Reshaping an antibody against stonustoxin

The target was the B30.2/SPRY domain of stonustoxin subunit beta, from the stonefish Synanceia horrida: YMPGVESIKDRRELQWYDCELTLDPETAHQVLTLSEGNKKAVSGNTKSPTDHLEKFSHFQQVMCTKGLSGRHYWELEWSGYVGAGVTYKGIGRKTSTSDSSLGKNEKSWLFEYSTKSGYQQIHNSKKTRVTVSSTGFKLLGVYLDWPAGTLSFYMVNKAWVTHLHTFHTKFNEAVYPAFLIGDAQQKVNGQIKLL

The starting binder was an antibody Fv: VH: EVKLVESGGGLVQPGGSLRLACATSGFTIGSYLMSWVRQPPGKALEWLGFIRTKSNDDTTEYSASVKGRFTISRDNSQSSLYLQMNTLRAEDSATYYCARGKIRHEPAFAYWGQGTLVTVSA VL: DIVMTQSPSSLAVSAGEKVTMNCKSSQSLQLEHIPKNLLAWYQQKPGQSPKLLIYWASKRDSGVPDRFTGSGSGTDFALTISSVQAEDLAVYYCKQDYDGATFGGGTKLEIK

Predicted starting complex, target first:
């Protein structure tokens, strides 16, 4: 447990737990294009890979390959309509229901940006607005403390971080970093790039 | 296997310039903090400066002894780290090492080259 | 600028003896929210490049023998070799990793 996650301002304190992640193409929704060694995902293209048991079929989502159960920190560049968070492996893949949607079930936790709603944190379908006062927010930091049951989100600006939100929970399984990218129903695109 | 190999050392006159290179392999050079360290003959190690990772915008820091005279850069396409040394002085004579951190963003240097000798003499 | 002071400048011991060498920094090397100290120890054997022994004040690098122990916090740190061996003949450097980097002046260990 690292007390004071809400007061951390030195990016270096989070980077101590740096974690190298890659996106898992076997989980990626068909409209997501993965590139740059599976570190970048972009929505809205016409190509679809072969269907796979692990792919998200309805929501434009992708998981990373690594399940985590310690203290880990990762950063991503992002633009457009995106969400970032973690999920248990057993999240639904094929339905159009909340069981398959990041943040809308007991198995997943999401920090999301949309032009409609702004920044929100979502768990078990409970949405709460997160105030972000910067116009240049392009780099998101995510800190998992699995033993302490916390998942924290930061706006990253050069050497500094600003705390945005912390989920408090009890994790029962390894968690996989996961992302929501774009929304075809709203006709909006998004992209992320893991650093 | 992580490897670092310095080159470009030699004899140079006071006031002259020299560019050292550190050829790297076995890792993505922009993913780790990298540094130059020197050692005058028979003397202690002296940190000269480092360049941070790409995620830290490649920012550099330098020791007071070389700030303004030395510049660290890196070239991802050539997997190489460089030290440009200008306005050289006799006290810059040393073996120059390049080093890479054990941990991406920290200067705990687990990997070192063999060094290259620079002699500044009239 | 963080000043690093090592003591003693040199010492000589017999094989099998325990040695402790000290390193002091002019300011705390502990981050506010991380219970670790940004202090490293390096060994440099004659004619060789430096090798990392200890980082975060007390964490041994891979392959470093258990007889090497780093300790201390804040501004006062020590490296202890529990039973010195002939191959431990070297100069030992501490280095702060908190703001830029700064090596200490070194402690030369000789084996009688």
């Amino acid at each position: 447990y690292m007390p004071g996650v809400e007061s951390i301002k030195d990016r270096r304190e989070l980077q101590w737990y740096d974690c190298e992640l890659t996106l898992d193409p076997e989980t990626a929704h068909q409209v997501l294009t993965l590139s740059e060694g599976n570190k970048k995902a972009v929505s809205g293209n016409t190509k679809s890979p072969t269907d796979h048991l692990e792919k998200f079929s309805h929501f434009q989502q992708v998981m990373c390959t690594k399940g985590l159960s310690g203290r880990h920190y990762w950063e991503l560049e992002w633009s457009g309509y995106v969400g970032a968070g973690v999920t248990y492996k057993g999240i639904g893949r094929k339905t159009s229901t909340s069981d398959s949607s990041l943040g809308k079930n007991e198995k997943s936790w999401l920090f999301e940006y949309s032009t409609k709603s702004g920044y929100q944190q979502i768990h078990n379908s409970k949405k709460t607005r997160v105030t972000v006062s910067s116009t240049g927010f392009k780099l998101l930091g995510v800190y998992l403390d699995w033993p302490a049951g916390t998942l924290s989100f930061y706006m990253v600006n050069k050497a500094w971080v600003t705390h945005l939100h912390t989920f408090h929970t009890k994790f029962n399984e390894a968690v996989y970093p996961a992302f929501l990218i774009g929304d075809a129903q709203q006709k909006v695109n998004g992209q992320i790039k893991l650093l | 296997e992580v490897k670092l190999v310095e080159s470009g050392g030699g004899l140079v006159q006071p006031g002259g310039s020299l560019r050292l290179a550190c050829a790297t392999s076995g890792f993505t050079i922009g993913s780790y903090l990298m540094s130059w360290v020197r050692q005058p003959p028979g003397k202690a190690l002296e940190w000269l400066g480092f360049i941070r990772t790409k995620s830290n915008d490649d920012t550099t820091e330098y020791s007071a002894s070389v700030k303004g005279r030395f510049t660290i850069s890196r070239d991802n396409s050539q997997s190489s780290l460089y030290l440009q040394m200008n306005t050289l002085r006799a006290e810059d004579s040393a073996t120059y090492y390049c080093a890479r951190g054990k941990i991406r963003h920290e200067p705990a240097f687990a990997y070192w080259g063999q060094g290259t000798l620079v002699t500044v003499s009239a | 600028d963080i000043v690093m002071t090592q003591s003693p400048s040199s010492l000589a011991v017999s094989a099998g003896e325990k040695v402790t060498m000290n390193c002091k920094s002019s300011q705390s090397l502990q981050l506010e929210h991380i219970p670790k100290n940004l202090l490293a120890w390096y060994q440099q054997k004659p004619g060789q490049s430096p090798k990392l022994l200890i980082y975060w004040a007390s964490k041994r690098d891979s392959g470093v023998p258990d007889r090497f122990t780093g300790s201390g916090s804040g501004t006062d740190f020590a490296l202890t070799i529990s039973s010195v061996q002939a191959e431990d003949l070297a100069v030992y450097y501490c280095k702060q990793d908190y703001d830029g980097a700064t090596f200490g002046g070194g402690t030369k260990l000789e084996i009688k």

The site centred on a largely helical stretch of the target from S7 to Y17, along with E20 and the terminal L195. At the start, CDR-L1 lay against I8, R12, E13 and W16, while CDR-H3 reached Q15 and E20. Binder residues are labelled VH or VL and numbered sequentially along each chain, and unlabelled residues belong to the target. All structures and outcomes here were computed, not measured. Each design was built on the best one so far, the template, and compared with it.

Design 1. Changing L to N at VL position 31 left the binder with about the same predicted affinity. Leucine in this CDR-L1 position had rested against R12 and E13, whereas the polar asparagine kept only E13. VL E32 and VL H33 lost their backbone hydrogen bonds to E13, but VH E106 gained a salt bridge with R12, which may have compensated. The template stayed as it was.

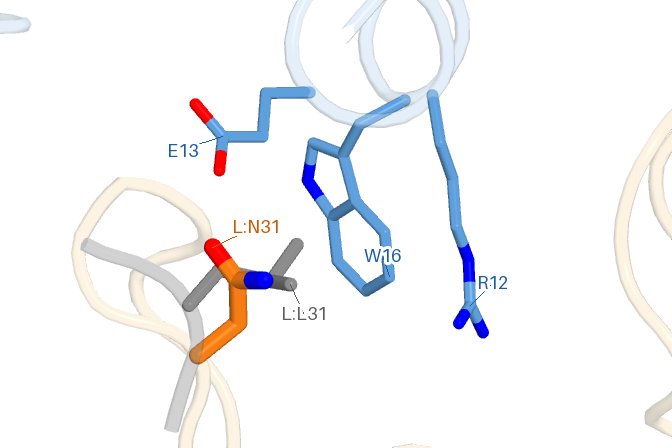
L to N at VL position 31 beside R12, E13 and W16, with the old side chain gray, the new one orange and target residues blue. Only one of the repeated predictions is pictured each time, with dashes for its possible hydrogen bonds; the discussion ignores those that don't recur across predictions.

Design 2. Here is what H to Q at VL position 33 did: it lowered predicted affinity. The histidine had hydrogen-bonded to S7 and E13 and packed against I8 and E13. Glutamine can also form hydrogen bonds, but it could not be placed with confidence, so the compact, rigid ring may have mattered. The histidine was kept.

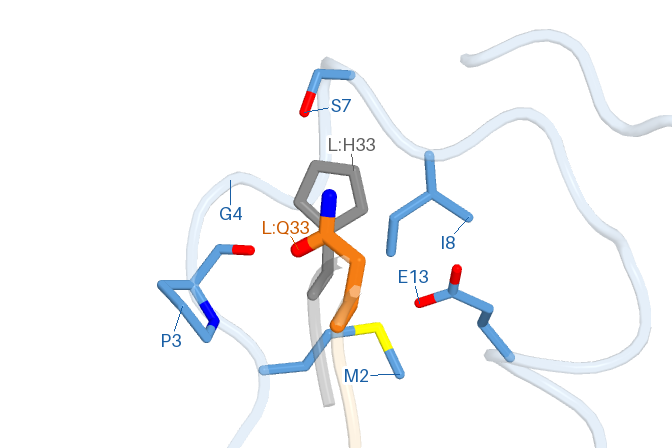
H to Q at VL position 33, near S7, I8 and E13.

Design 3. The variant with R to E at VH position 104 and L to F at VL position 31 behaved as a weaker binder in the model. The CDR-H3 arginine had formed a salt bridge with E20, while glutamate, which shares E20's charge, found no stable partner. Phenylalanine touched R12 and E13 as leucine had, though VL I34 lost E13. The charge reversal was the likelier cause, but it was not tested alone. Neither change was kept.

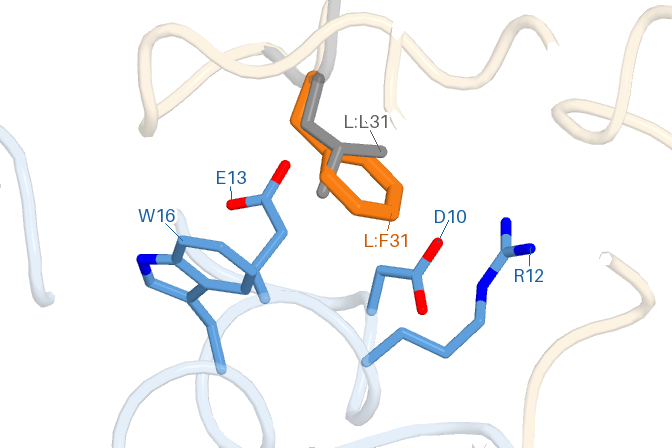
L to F at VL position 31, near R12, E13 and W16.

Design 4. Given L to F at VL position 31 and I to F at VL position 34, the model expected improved binding. VL F31 added W16 to leucine's contacts. VL F34 kept isoleucine's hold on E13 and W16 and also reached I8, Y17 and Y143, suggesting that a broad ring suited this largely nonpolar patch. VH R104 also gained a hydrogen bond to the L195 backbone. This design could not apportion the credit, and both changes entered the template.

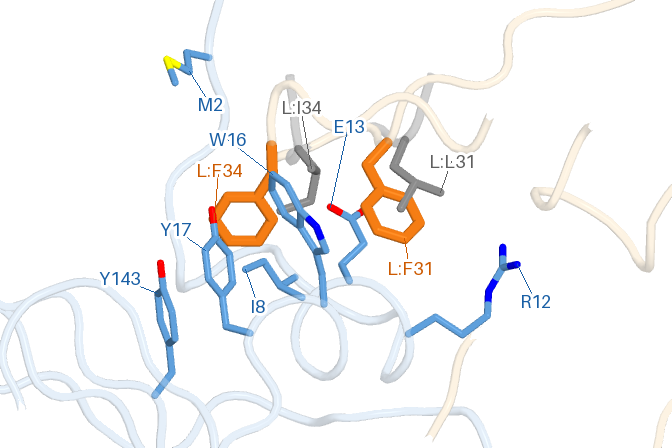
I to F at VL position 34 and L to F at VL position 31, among I8, R12, E13, W16, Y17 and Y143.

Design 5. After F was changed to W at VL position 31, predicted affinity roughly held. The larger ring met the same residues, R12, E13 and W16, while VL F34 lost contact with I8, E13 and Y143. Extra bulk seemed to buy nothing, and the template was unchanged.

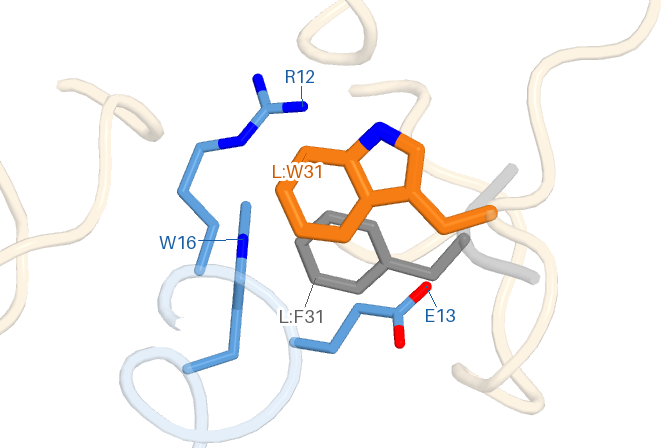
F to W at VL position 31, beside R12, E13 and W16.

Design 6. Compared with the template, the binder carrying E to P at VL position 32 showed a gain in predicted affinity. Both residues only grazed E13, so their own contacts did not explain it. Proline may have stiffened CDR-L1, and it removed a negative charge near the acidic E13. Elsewhere, VH R104 regained its salt bridge with E20. The proline was carried forward.

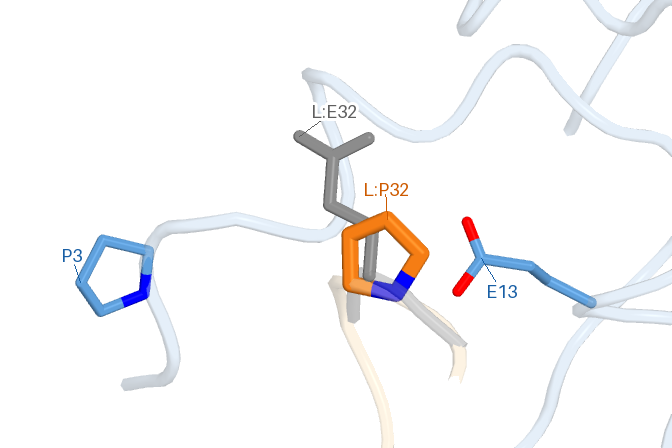
E to P at VL position 32, near P3 and E13.

Design 7. Changing N to D at VH position 56 and F to H at VL position 34 left a much weaker predicted binder. The CDR-H2 asparagine had hydrogen-bonded to R11 and Q15, and aspartate kept the Q15 bond while forming a salt bridge with R11. Histidine touched W16 and Y17, where phenylalanine, in this comparison, touched only Y17. These contacts did not account for so large a drop. VH R104 did lose its salt bridge with E20, and a polar ring may have suited the aromatic patch poorly. Both changes were dropped.

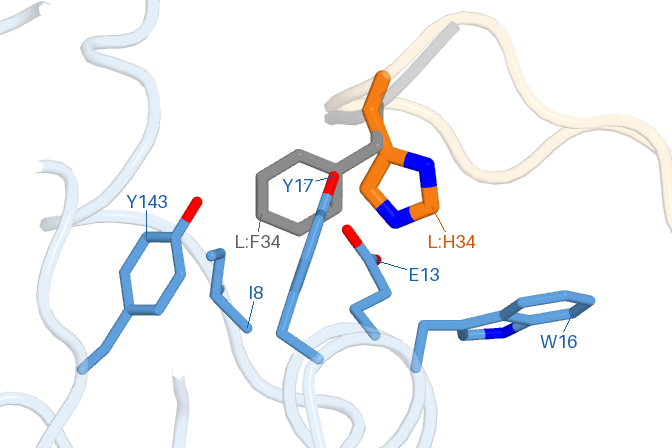
F to H at VL position 34, among I8, E13, W16, Y17 and Y143.

Design 8. N to L at VH position 56 sharply lowered predicted affinity. Leucine leaned on R11, but its side chain could not replace asparagine's hydrogen bonds to R11 and Q15, and the salt bridge from VH R104 to E20 disappeared again. This spot appeared to need a polar partner, so the asparagine stayed.

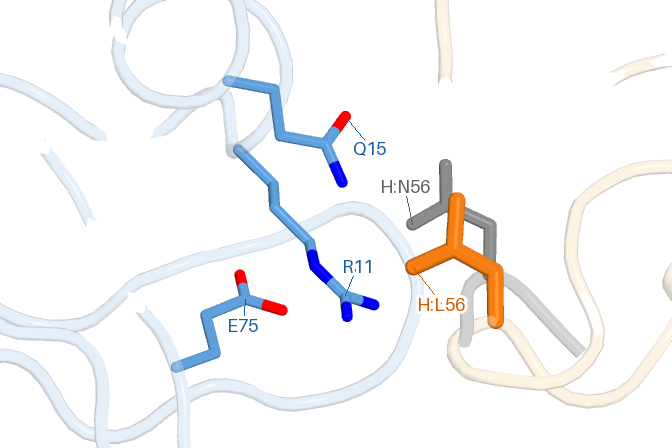
N to L at VH position 56, near R11 and Q15.

Design 9. The variant with R to S at VH position 104 and P to S at VL position 32 was modelled as a severely compromised binder. Despite lying near the positive K39, the arginine had formed salt bridges with D18 and E20 and a hydrogen bond to the L195 backbone. The short serine made no lasting contact, and VL S32 merely brushed M2, P3 and E13. VL D97 gained a backbone hydrogen bond to R12, but VH N56 lost its bond to Q15 and VH H105 lost D18. Removing the arginine probably hurt, though the proline went too. Neither change was kept.

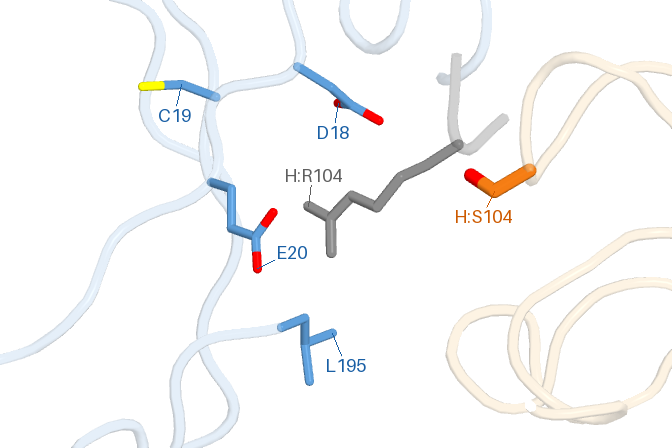
R to S at VH position 104, near D18, E20 and L195.

Design 10. With K to L at VL position 36, the model expected stronger binding. Lysine had no consistent contact in the template, whereas leucine packed against Y17, plausibly because a nonpolar side chain sits more comfortably on an aromatic ring. VL P32 also settled against E13, and VL D97 gained a backbone hydrogen bond to R12. This became the template.

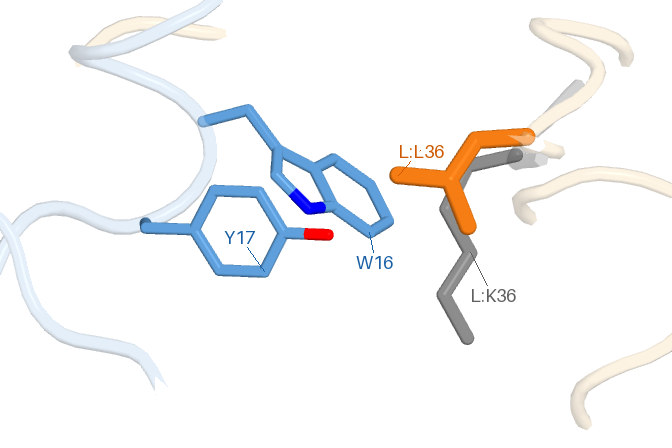
K to L at VL position 36, beside W16 and Y17.

Design 11. As a result of L to W at VL position 38, predicted affinity decreased. Leucine had only skimmed R12, and tryptophan packed against it, so the contacts did not explain the loss. The large ring may have been awkward to fit at the base of CDR-L1. The leucine stayed.

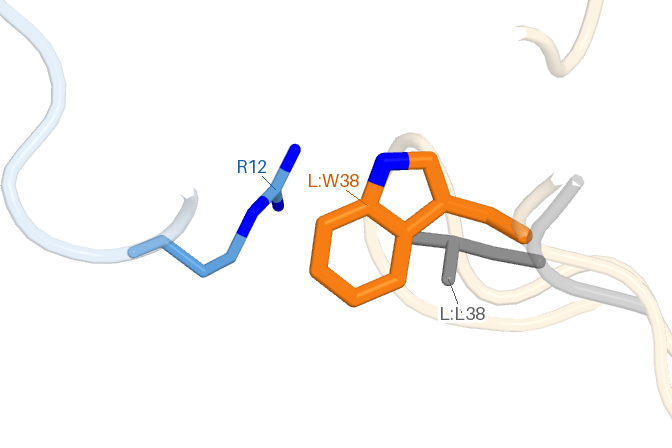
L to W at VL position 38, next to R12.

Design 12. Relative to the template, H to Y at VL position 33 brought a loss of predicted affinity. Tyrosine kept histidine's packing against P3 and I8 but gave up all contact with S7 and E13, including the hydrogen bonds, and VL P32 lost E13 as well. Together with design 2, this suggested that the position needed histidine's particular combination of shape and hydrogen bonding. The template was retained.

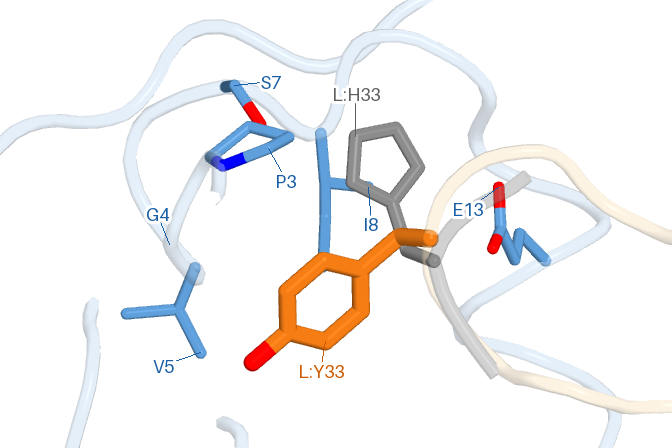
H to Y at VL position 33, near P3, S7, I8 and E13.

Design 13. Changing F to P at VL position 34 and P to I at VL position 35 left the binder far weaker in the prediction. The new proline touched W16 and Y17 but missed I8, E13 and Y143, which phenylalanine had covered. Isoleucine lost the old proline's contact with M2 and found no replacement. VL P32 and VH R104 also stopped packing against E13 and E20, respectively. Removing the ring and shifting a proline may both have disturbed the loop, and neither change was kept.

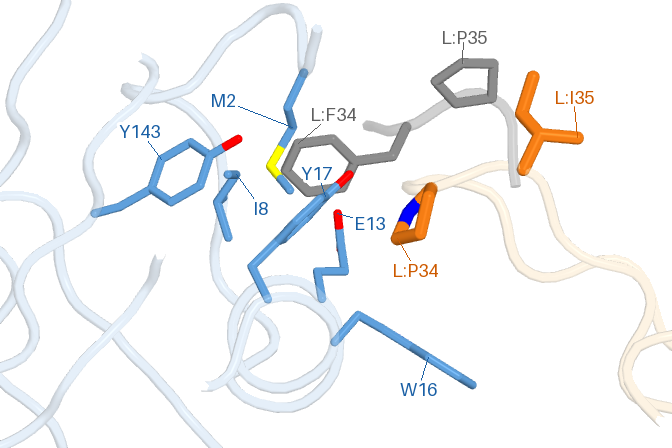
F to P at VL position 34 and P to I at VL position 35, near M2, I8, E13, W16, Y17 and Y143.

Design 14. Changing F back to L at VL position 31 raised predicted affinity. Both side chains packed against E13 and W16, while VL H33 lost some packing on S7 and VH R52 came near the like-charged R12, so the contacts offered no clear reason. The result did suggest that the gain in design 4 had come from VL F34. Leucine returned to the template.

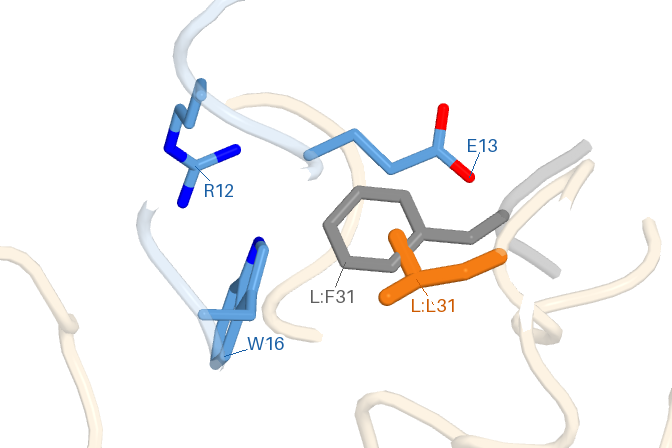
F to L at VL position 31, beside R12, E13 and W16.

Design 15. The variant with R to T at VH position 52 and L to K at VL position 31 behaved as a poorer binder in the model. Threonine removed the positive charge near R12 and hardly touched that residue. Lysine kept leucine's contact with E13 but formed no salt bridge and lost W16. VL W56 shifted from W16 to Y17, and VL P32 lost E13. Reduced packing may have outweighed any relief from repulsion, though the changes were not separated. Both were discarded.

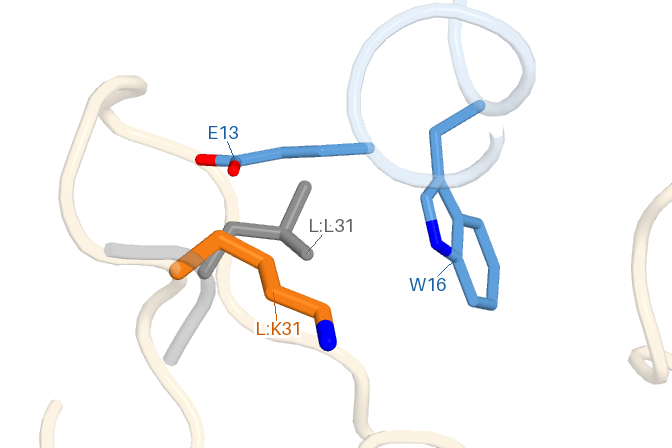
L to K at VL position 31, near E13 and W16.

The best binder overall was design 14, with a confidently modelled interface and far stronger predicted binding than the start. It carried E to P at position 32, I to F at position 34 and K to L at position 36, all in the first CDR of VL: VH: EVKLVESGGGLVQPGGSLRLACATSGFTIGSYLMSWVRQPPGKALEWLGFIRTKSNDDTTEYSASVKGRFTISRDNSQSSLYLQMNTLRAEDSATYYCARGKIRHEPAFAYWGQGTLVTVSA VL: DIVMTQSPSSLAVSAGEKVTMNCKSSQSLQLPHFPLNLLAWYQQKPGQSPKLLIYWASKRDSGVPDRFTGSGSGTDFALTISSVQAEDLAVYYCKQDYDGATFGGGTKLEIK

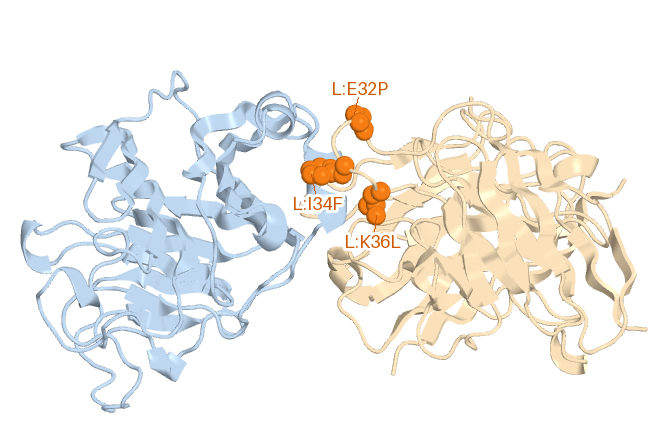
The final complex, with the target pale blue, the binder pale orange and side chains that differ from the start as orange spheres.

For this target, the predictions favored nonpolar cover for the patch around W16 and Y17: phenylalanine at VL 34, reaching to I8 and Y143, and leucine at VL 36. VL L38, VL W56, VL D97, VH E106 and VH P107 also surrounded W16. Leucine was enough at VL 31, and proline was preferred to glutamate at VL 32. The polar anchors appeared to be histidine at VL 33 for S7 and E13, asparagine at VH 56 for Q15, and arginine at VH 104 for D18, E20 and the L195 backbone. The predictions argued against replacing those anchors, giving up the phenylalanine at VL 34, or adding large rings at VL 31 and VL 38.